The feature that stands out on this surface is a tryptophan on a helix of the target, sitting beside a phenylalanine and a tyrosine and ringed by charged and polar residues. A binder here has to cover greasy aromatic rings and answer the charges around them too. The target is an ArnR1-like winged helix-turn-helix domain-containing protein from Sulfolobaceae, and the sequence may be one domain of it. The binder is an 86-residue minibinder. Everything below, structures and binding effects alike, was computed, and none of it was measured.

Target sequence: MRLPTLSVESSMTEIVSAKYKFLILLYQLGGEASWSEIFYKWRTSEISRYADELIAKGLVTDKWEKTKRIFQLTEKGNALVLKILEIENMVAQ

Starting binder: GIIETLRYILENKVEPDEAYRQTREILEELARIVAGNPEDAAIVAALMITLEDDYEWYRSTGKKRGLYDIIDTVLDFAEEVERRAQ

Predicted starting complex, target first:
Amino acid sequence: MRLPTLSVESSMTEIVSAKYKFLILLYQLGGEASWSEIFYKWRTSEISRYADELIAKGLVTDKWEKTKRIFQLTEKGNALVLKILEIENMVAQ
Amino acid sequence: GIIETLRYILENKVEPDEAYRQTREILEELARIVAGNPEDAAIVAALMITLEDDYEWYRSTGKKRGLYDIIDTVLDFAEEVERRAQ
């Protein structure tokens, strides 16, 4: 696998907890993604637990389209991701 | 077959214990079908682990959503495997 040029996943292993990797991945996918899309990109067994925590914190919402659970970043979640990325950018310089 | 069973489970919200048992059996079959493909075998292993974790979450908390989410993902995988076999 060839690593993306600015992969947040690579940076996240050094700075942020794994649950905030969910948020960053969602941001990278355009702010909205299905449960399945997250699974294929990350392959963690803990997606459901992270999702419950992040929804409870107001960082993510969910909705259903037929059998698919779709997650969306809230305004608060998007703001948090941007701060995390800002910090990571500062460290990389 | 596999795909019709998974669709039935999801469309009818088959009771969680039964849904888990049928999906686990399907993943065991998928593991045999894809045994010669390392990438697919890794996906099946990850699906198995996640199915067990979401079922345990259901057993301990009563929360069903993760269980049906992983079953839906198994369906997506099964459909992809079938598509490539054609």

The tryptophan is W35, and its aromatic neighbors are F39 and Y40. Around them lie target S36, R43, S45, E46, S48, R49 and D52, with T67, K68 and R69 on and beside a nearby strand that also carries W64. The binder covered this patch mainly with two helices. From helix 3, I43, A46, L47 and T50 lay against the aromatic side, while D54 hydrogen-bonded to target S48. From helix 4, D69 paired with target R69, I70 and T73 touched W35, and D72 and D76 both paired with target K68. K63, in the loop between those helices, formed a salt bridge with target D52.

The first mutant was G66P. G66 sat near the start of binder helix 4, close to target S48 but making very little contact with it. The replacement was predicted to destabilize the complex strongly, so the starting design remained the running best. The model gave no placement of P66 reliable enough to read contacts from. A plausible reason is that proline added bulk and stiffness at a spot where glycine had no side chain at all.

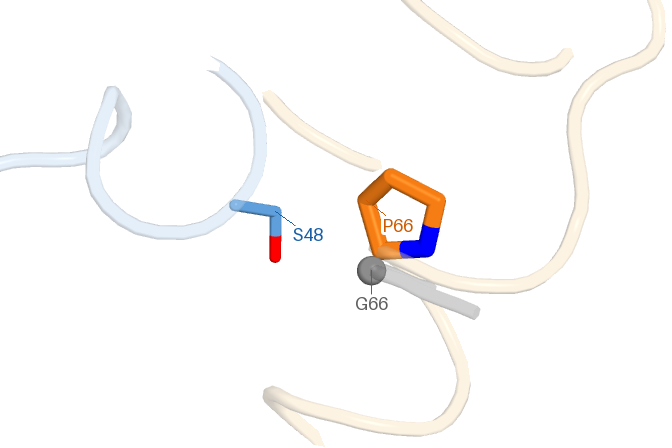
Close-up of G66P beside target S48, with the old side chain in gray, the new one in orange and the target's residue in blue. The close-ups each come from a single predicted structure, whose polar contacts are dashed; only those that persist from model to model count as bonds in the text.

Next came I43L+T50R, both on binder helix 3. I43 lay against target Y40 and R43, and T50 sat among target W35, F39 and S45. The pair was predicted to bind much worse than the running best, which did not change. Neither new side chain had a trustworthy position. The more suspicious half is T50R, since it put a long, positively charged side chain where a small one had sat against aromatic rings, but the two replacements were not separated here.

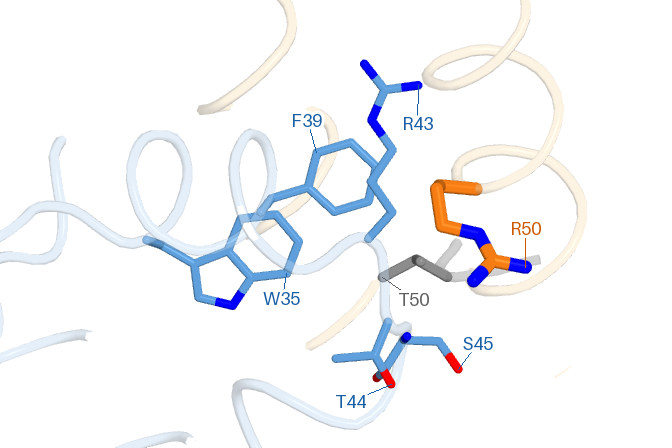
Close-up of T50R with target W35, F39, R43, T44 and S45.

D54Q changed one residue in the middle of binder helix 3, the aspartate that hydrogen-bonded to target S48. This mutant was predicted to bind worse, a plain loss rather than a severe one, and the starting design was kept. Q54 hydrogen-bonded to the backbone of target S45 instead of to S48. Elsewhere, T50 lost its contact with W35 and K63 lost its salt bridge with D52, while the backbone of binder F77 gained a hydrogen bond to target Y40. Glutamine is about as polar as aspartate but carries no charge, and the loss probably reflects the missing acid together with the contacts that went with it.

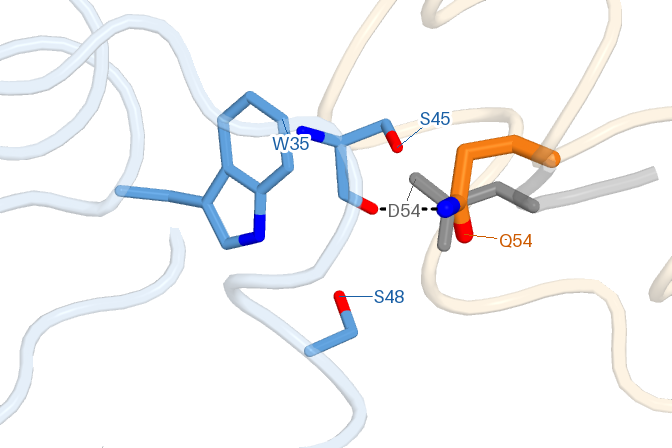
Close-up of D54Q with target W35, S45 and S48.

The mutant K63H+D69N+F77Y touched the loop and helix 4. K63 held target D52 through a salt bridge, D69 held target R69 through another while also resting against W35, and F77 only grazed Y40. Together the three replacements were predicted to destabilize the complex severely, and nothing was carried forward. No dependable pose came out for any of them. One likely contributor is that D69N removed the negative charge facing R69, though this mutant alone can't assign the blame.

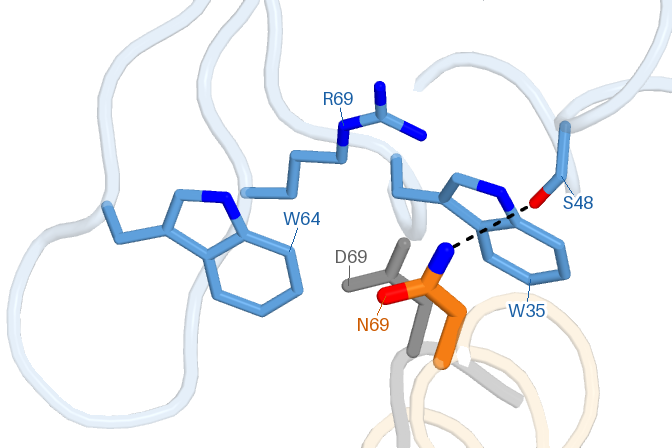
Close-up of D69N with target W35, S48, W64 and R69.

D69W took that same helix 4 position by itself, swapping the acid that paired with target R69 for a large aromatic ring. The predicted binding was again far worse, and the starting design stayed the running best. The ring had no confident location. With W35 and W64 close by, another aromatic might look attractive on paper, but it is bulky and can't replace the charge that answered R69, which may be why it failed in the model.

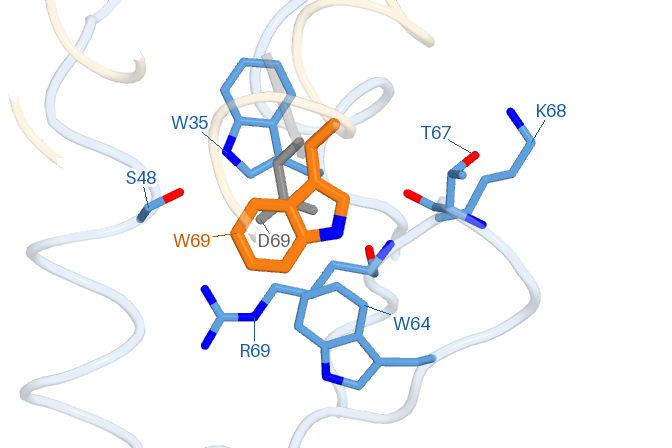
Close-up of D69W with target W35, S48, W64, T67, K68 and R69.

Then L47Y+D54S+K63R. In the running best, L47 covered target F39, D54 hydrogen-bonded to S48, and K63 paired with D52. The combination was predicted to bind much worse and was dropped. All three new side chains lacked a reliable placement, so their contacts can't be compared. Tyrosine is bulkier and more polar than leucine, and serine is shorter than aspartate and uncharged, so either could have hurt; K63R at least kept its positive charge. The three were never pulled apart.

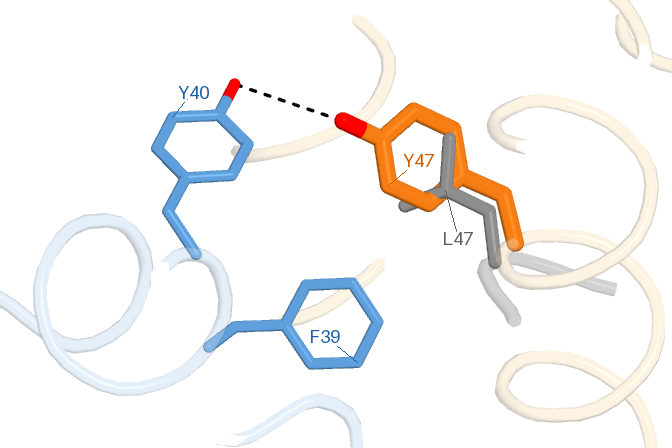
Close-up of L47Y with target F39 and Y40.

L47M+W57R also worked along helix 3. L47 touched target F39 as before, and W57, further down the helix, lay against target R49. This mutant was predicted to stabilize the complex, by a plain margin, and both replacements were carried into a new running best. M47 kept its contact with F39. R57 still lay against R49, now with two positive charges near each other, and binder D53 came close to target E46, another pairing of like charges. Those contacts don't explain the gain, and the model doesn't say which replacement earned it.

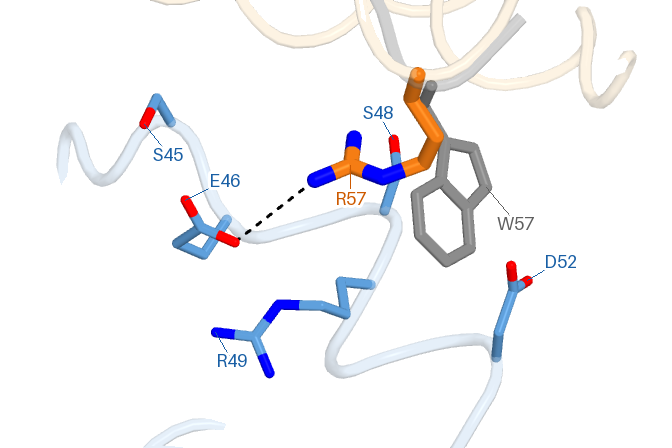
Close-up of W57R with target S45, E46, S48, R49 and D52.

D54E, made on that new background, returned to the residue hydrogen-bonded to target S48. It lengthened the acid by one carbon and left its charge alone. The mutant was predicted to bind better than the running best, again by a plain margin, and E54 was carried forward. The hydrogen bond to S48 was still there. Since the contact is the same in kind, the extra reach of glutamate is a reasonable guess at the cause, but only a guess.

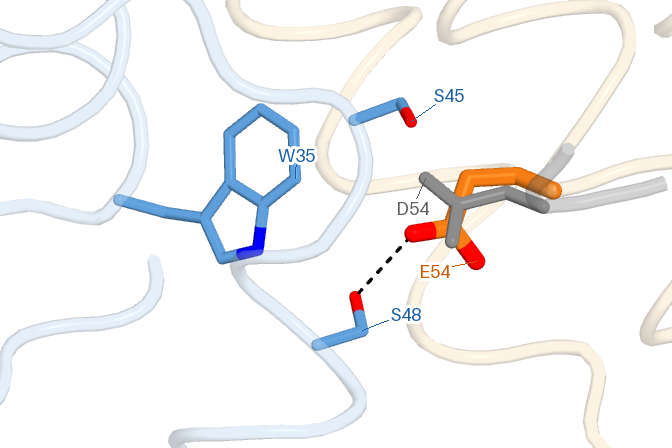
Close-up of D54E with target W35, S45 and S48.

I70L was about as conservative as a replacement gets: one greasy side chain for another of the same size, on helix 4, where I70 rested against target W35. Predicted binding was essentially unchanged, and the running best kept its isoleucine. L70 still touched W35. Both side chains offer the tryptophan a similar nonpolar surface, which fits the flat result.

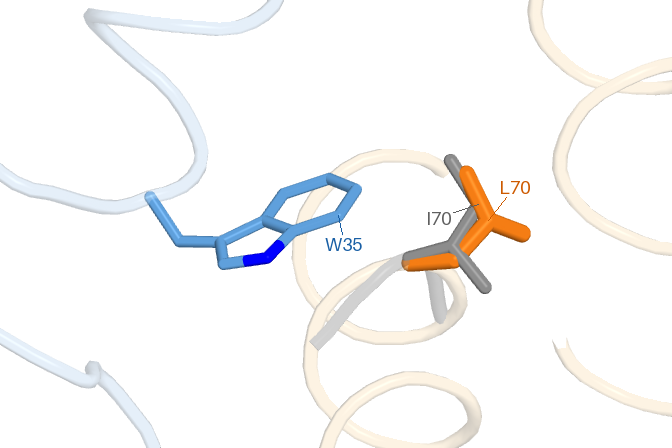
Close-up of I70L with target W35.

A42Q+T50A+E54Q put three replacements on helix 3. A42 had only slight contact with target R43, T50 touched W35, F39 and S45, and E54 hydrogen-bonded to S48. The mutant was predicted to destabilize the complex strongly, so the running best stood. Q42 did no more with R43 than alanine had. A50 kept F39 and S45 but lost W35, and Q54 hydrogen-bonded to the backbone of S45 rather than to S48. K63 also lost its salt bridge with D52, while A46 gained contact with R43 and I70 with F39. Q54 made the same switch as in D54Q, so losing the acid may be part of the story, but T50A and A42Q can't be cleared.

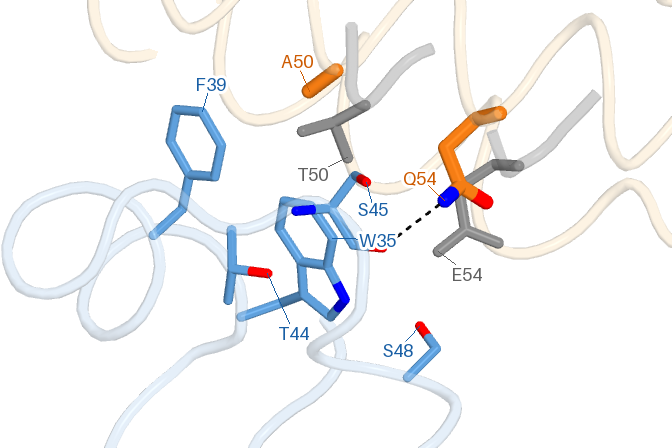
Close-up of T50A and E54Q with target W35, F39, T44, S45 and S48.

I43L+G66T paired two positions seen earlier. I43 sat against target Y40 and R43, and G66 was barely in contact with S48. The combination was predicted to bind far worse, and neither replacement was kept. On contacts alone this is surprising: L43 touched F39 as well as Y40 and R43, and T66 now lay against S48. More contact did not mean better predicted binding. Added bulk at position 66 is one possible culprit, as it was with proline, but the contacts themselves don't settle it.

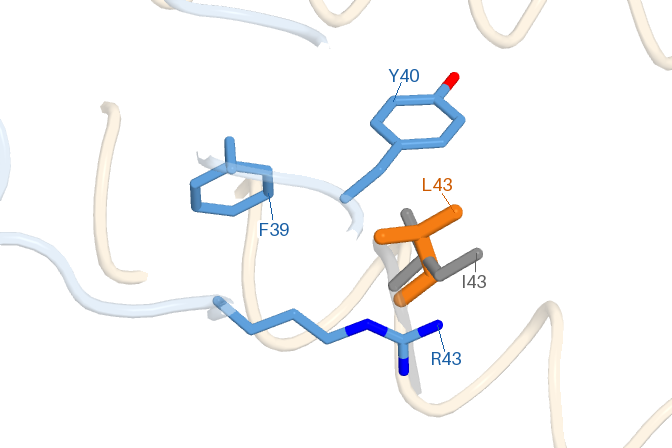
Close-up of I43L with target F39, Y40 and R43.

E54T tested the S48 partner again, this time exchanging the long acid for a short, neutral side chain. The mutant was predicted to bind worse, plainly but not drastically, and E54 stayed. T54 made no lasting contact with the target. T50 let go of W35 and K63 of D52, while A46 picked up R43 and I70 picked up F39. Threonine is shorter than glutamate and has no charge, so it probably couldn't do the same job at S48.

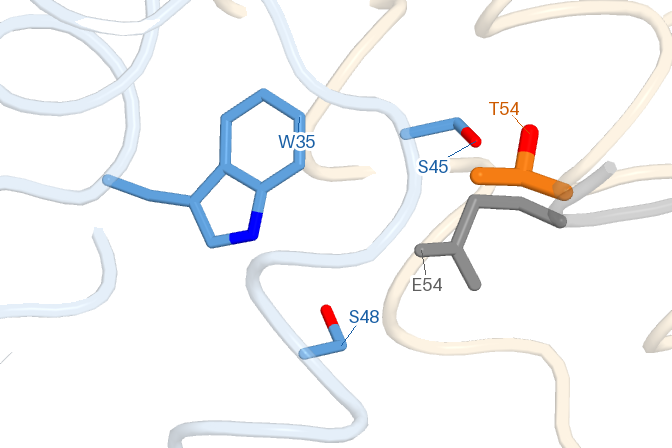
Close-up of E54T with target W35, S45 and S48.

A46L+D69E+T73M spread across both main helices. A46 touched target F39, D69 paired with R69 and lay against W35, and T73 hydrogen-bonded to S36 while touching W35, S36 and F39. The three together were predicted to destabilize the complex severely, leaving the running best as it was. None of the new side chains was placed with confidence. D69E kept the negative charge, so the extra bulk of A46L and T73M, or the loss of threonine's hydroxyl near S36, may matter more, but that remains untested.

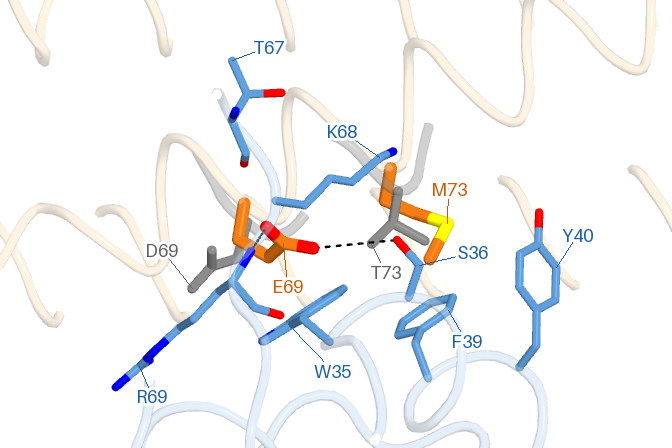
Close-up of D69E and T73M with target W35, S36, F39, Y40, T67, K68 and R69.

R57Q+K63N+D69Q removed three charges at once. R57 was only lightly in touch with target S48 and R49, K63 paired with D52, and D69 paired with R69 while resting on W35. The mutant was predicted to bind worse, by a plain margin, and all three charged residues stayed. Q57 and N63 had no stable contact with the target. Q69 lay against W35 and W64 and hydrogen-bonded to the backbone of R69, and binder Y68 gained contact with T67. In exchange, E54 lost S48 and D53 lost S45, while binder R65 was no longer crowded against target R69. The likeliest explanation is the loss of the salt bridges to D52 and R69, which neutral side chains can't form.

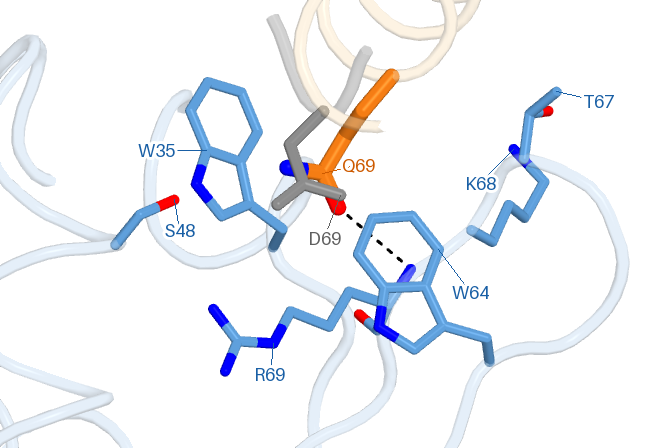
Close-up of D69Q with target W35, S48, W64, T67, K68 and R69.

T50K tested a long, positive side chain alone at the position among target W35, F39 and S45. The predicted binding was far worse, and threonine was kept. K50 had no dependable pose. Lysine, like arginine in the earlier pair, is much larger than threonine and brings a charge to an aromatic neighborhood, and that is probably what this spot doesn't accept.

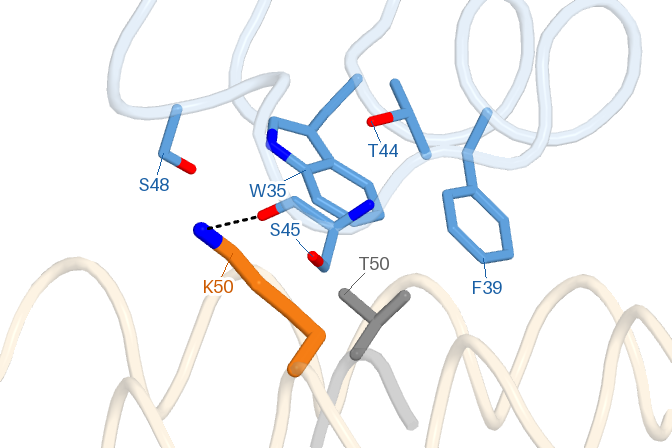
Close-up of T50K with target W35, F39, T44, S45 and S48.

D69Y offered the R69-facing position an aromatic ring with a hydroxyl. D69 was still paired with target R69 and resting against W35. This mutant was predicted to destabilize the complex strongly, so the aspartate remained. Here the new contacts could be read, and they looked respectable: Y69 lay against W35 and R69 and hydrogen-bonded to W64, and I70 gained F39. But T50 lost W35 and E54 lost S48, although D53 was also relieved of its closeness to target E46. Tyrosine can touch R69 but doesn't bring the negative charge to pair with it, which is the likely cost.

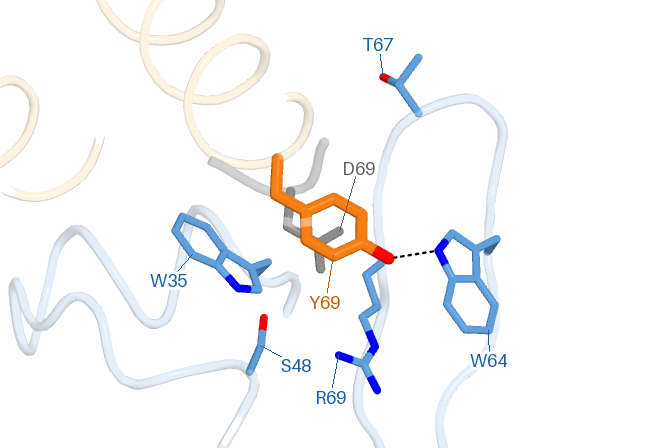
Close-up of D69Y with target W35, S48, W64, T67 and R69.

A42E+D53S+R65Q changed charges at three places. A42 barely met target R43. D53 hydrogen-bonded to S45 but sat close to the like-charged E46. R65, early in helix 4, lay against W64 and paired with D62, yet was also crowded against the like-charged R69. The mutant was predicted to bind better than the running best, by a plain margin, and all three replacements were carried forward. E42 formed a salt bridge with R43, S53 hydrogen-bonded to the backbone of S45, and Q65 kept its place against W64 while giving up the pairing with D62. A better match of charges is a sensible explanation, with one new attraction and two repulsions gone, but the three shares can't be told apart.

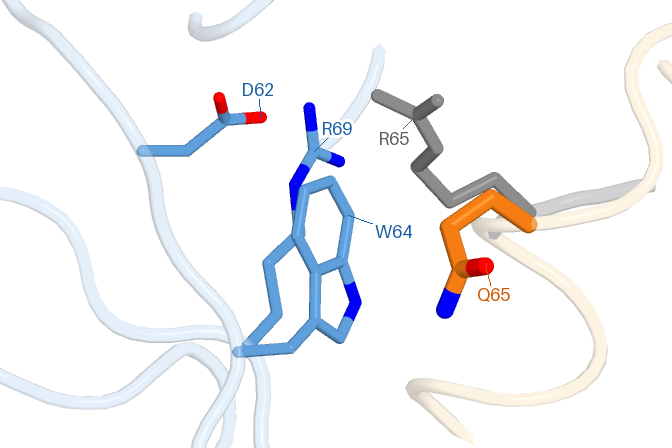
Close-up of R65Q with target D62, W64 and R69.

That mutant ended as the overall best. It carries A42E, L47M, D53S, D54E, W57R and R65Q, and it is predicted to bind far better than the starting design, with a confidently modelled interface. R57 now forms a salt bridge with target D52, alongside K63.

Final binder: GIIETLRYILENKVEPDEAYRQTREILEELARIVAGNPEDAEIVAAMMITLESEYERYRSTGKKQGLYDIIDTVLDFAEEVERRAQ

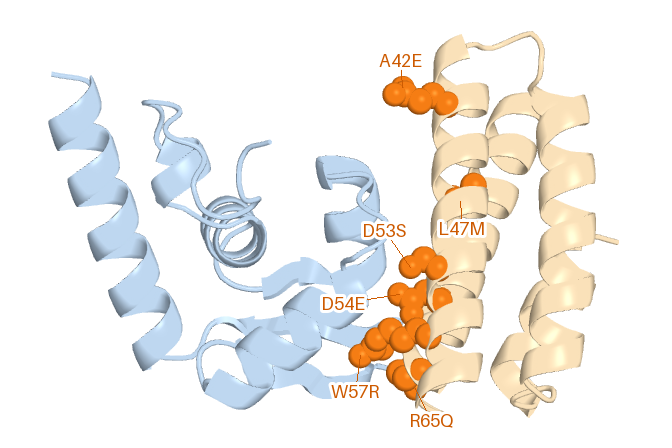
The whole final complex, with the target in pale blue, the binder in pale orange and the side chains that differ from the start as orange spheres.

So what does this target want? The predictions favor a binder that lays small or greasy side chains on the aromatic patch and sets opposite charges around its rim. Against W35, F39 and Y40, that means a nonpolar side chain at 70, where isoleucine and leucine came out equal, and a small one at 50, where lysine alone was very costly. Methionine at 47 fits F39, though it arrived together with W57R. Isoleucine at 43 and threonine at 73 are worth keeping, but their alternatives were only tried in company.

For the charges, the clearest advice is an acid at 69 facing target R69: tryptophan and tyrosine each failed there alone, and both neutral amides sat in losing combinations. Glutamate at 69 is unresolved. Position 54 favors a long acid for S48, with glutamate predicted better than aspartate, and glutamine or threonine worse. Positive side chains at 57 and 63 suit D52, and glutamate at 42 suits R43, though none of these was isolated. D72 and D76, paired with K68, were never varied, so their value is assumed.

What to avoid, on these predictions, is a large or positive side chain at 50, an aromatic at 69, and proline at 66, where glycine looks safest. It is also wise not to leave like charges facing each other near E46 and R69. And don't judge a replacement by its contacts alone, because several mutants here gained some and were still predicted to bind worse.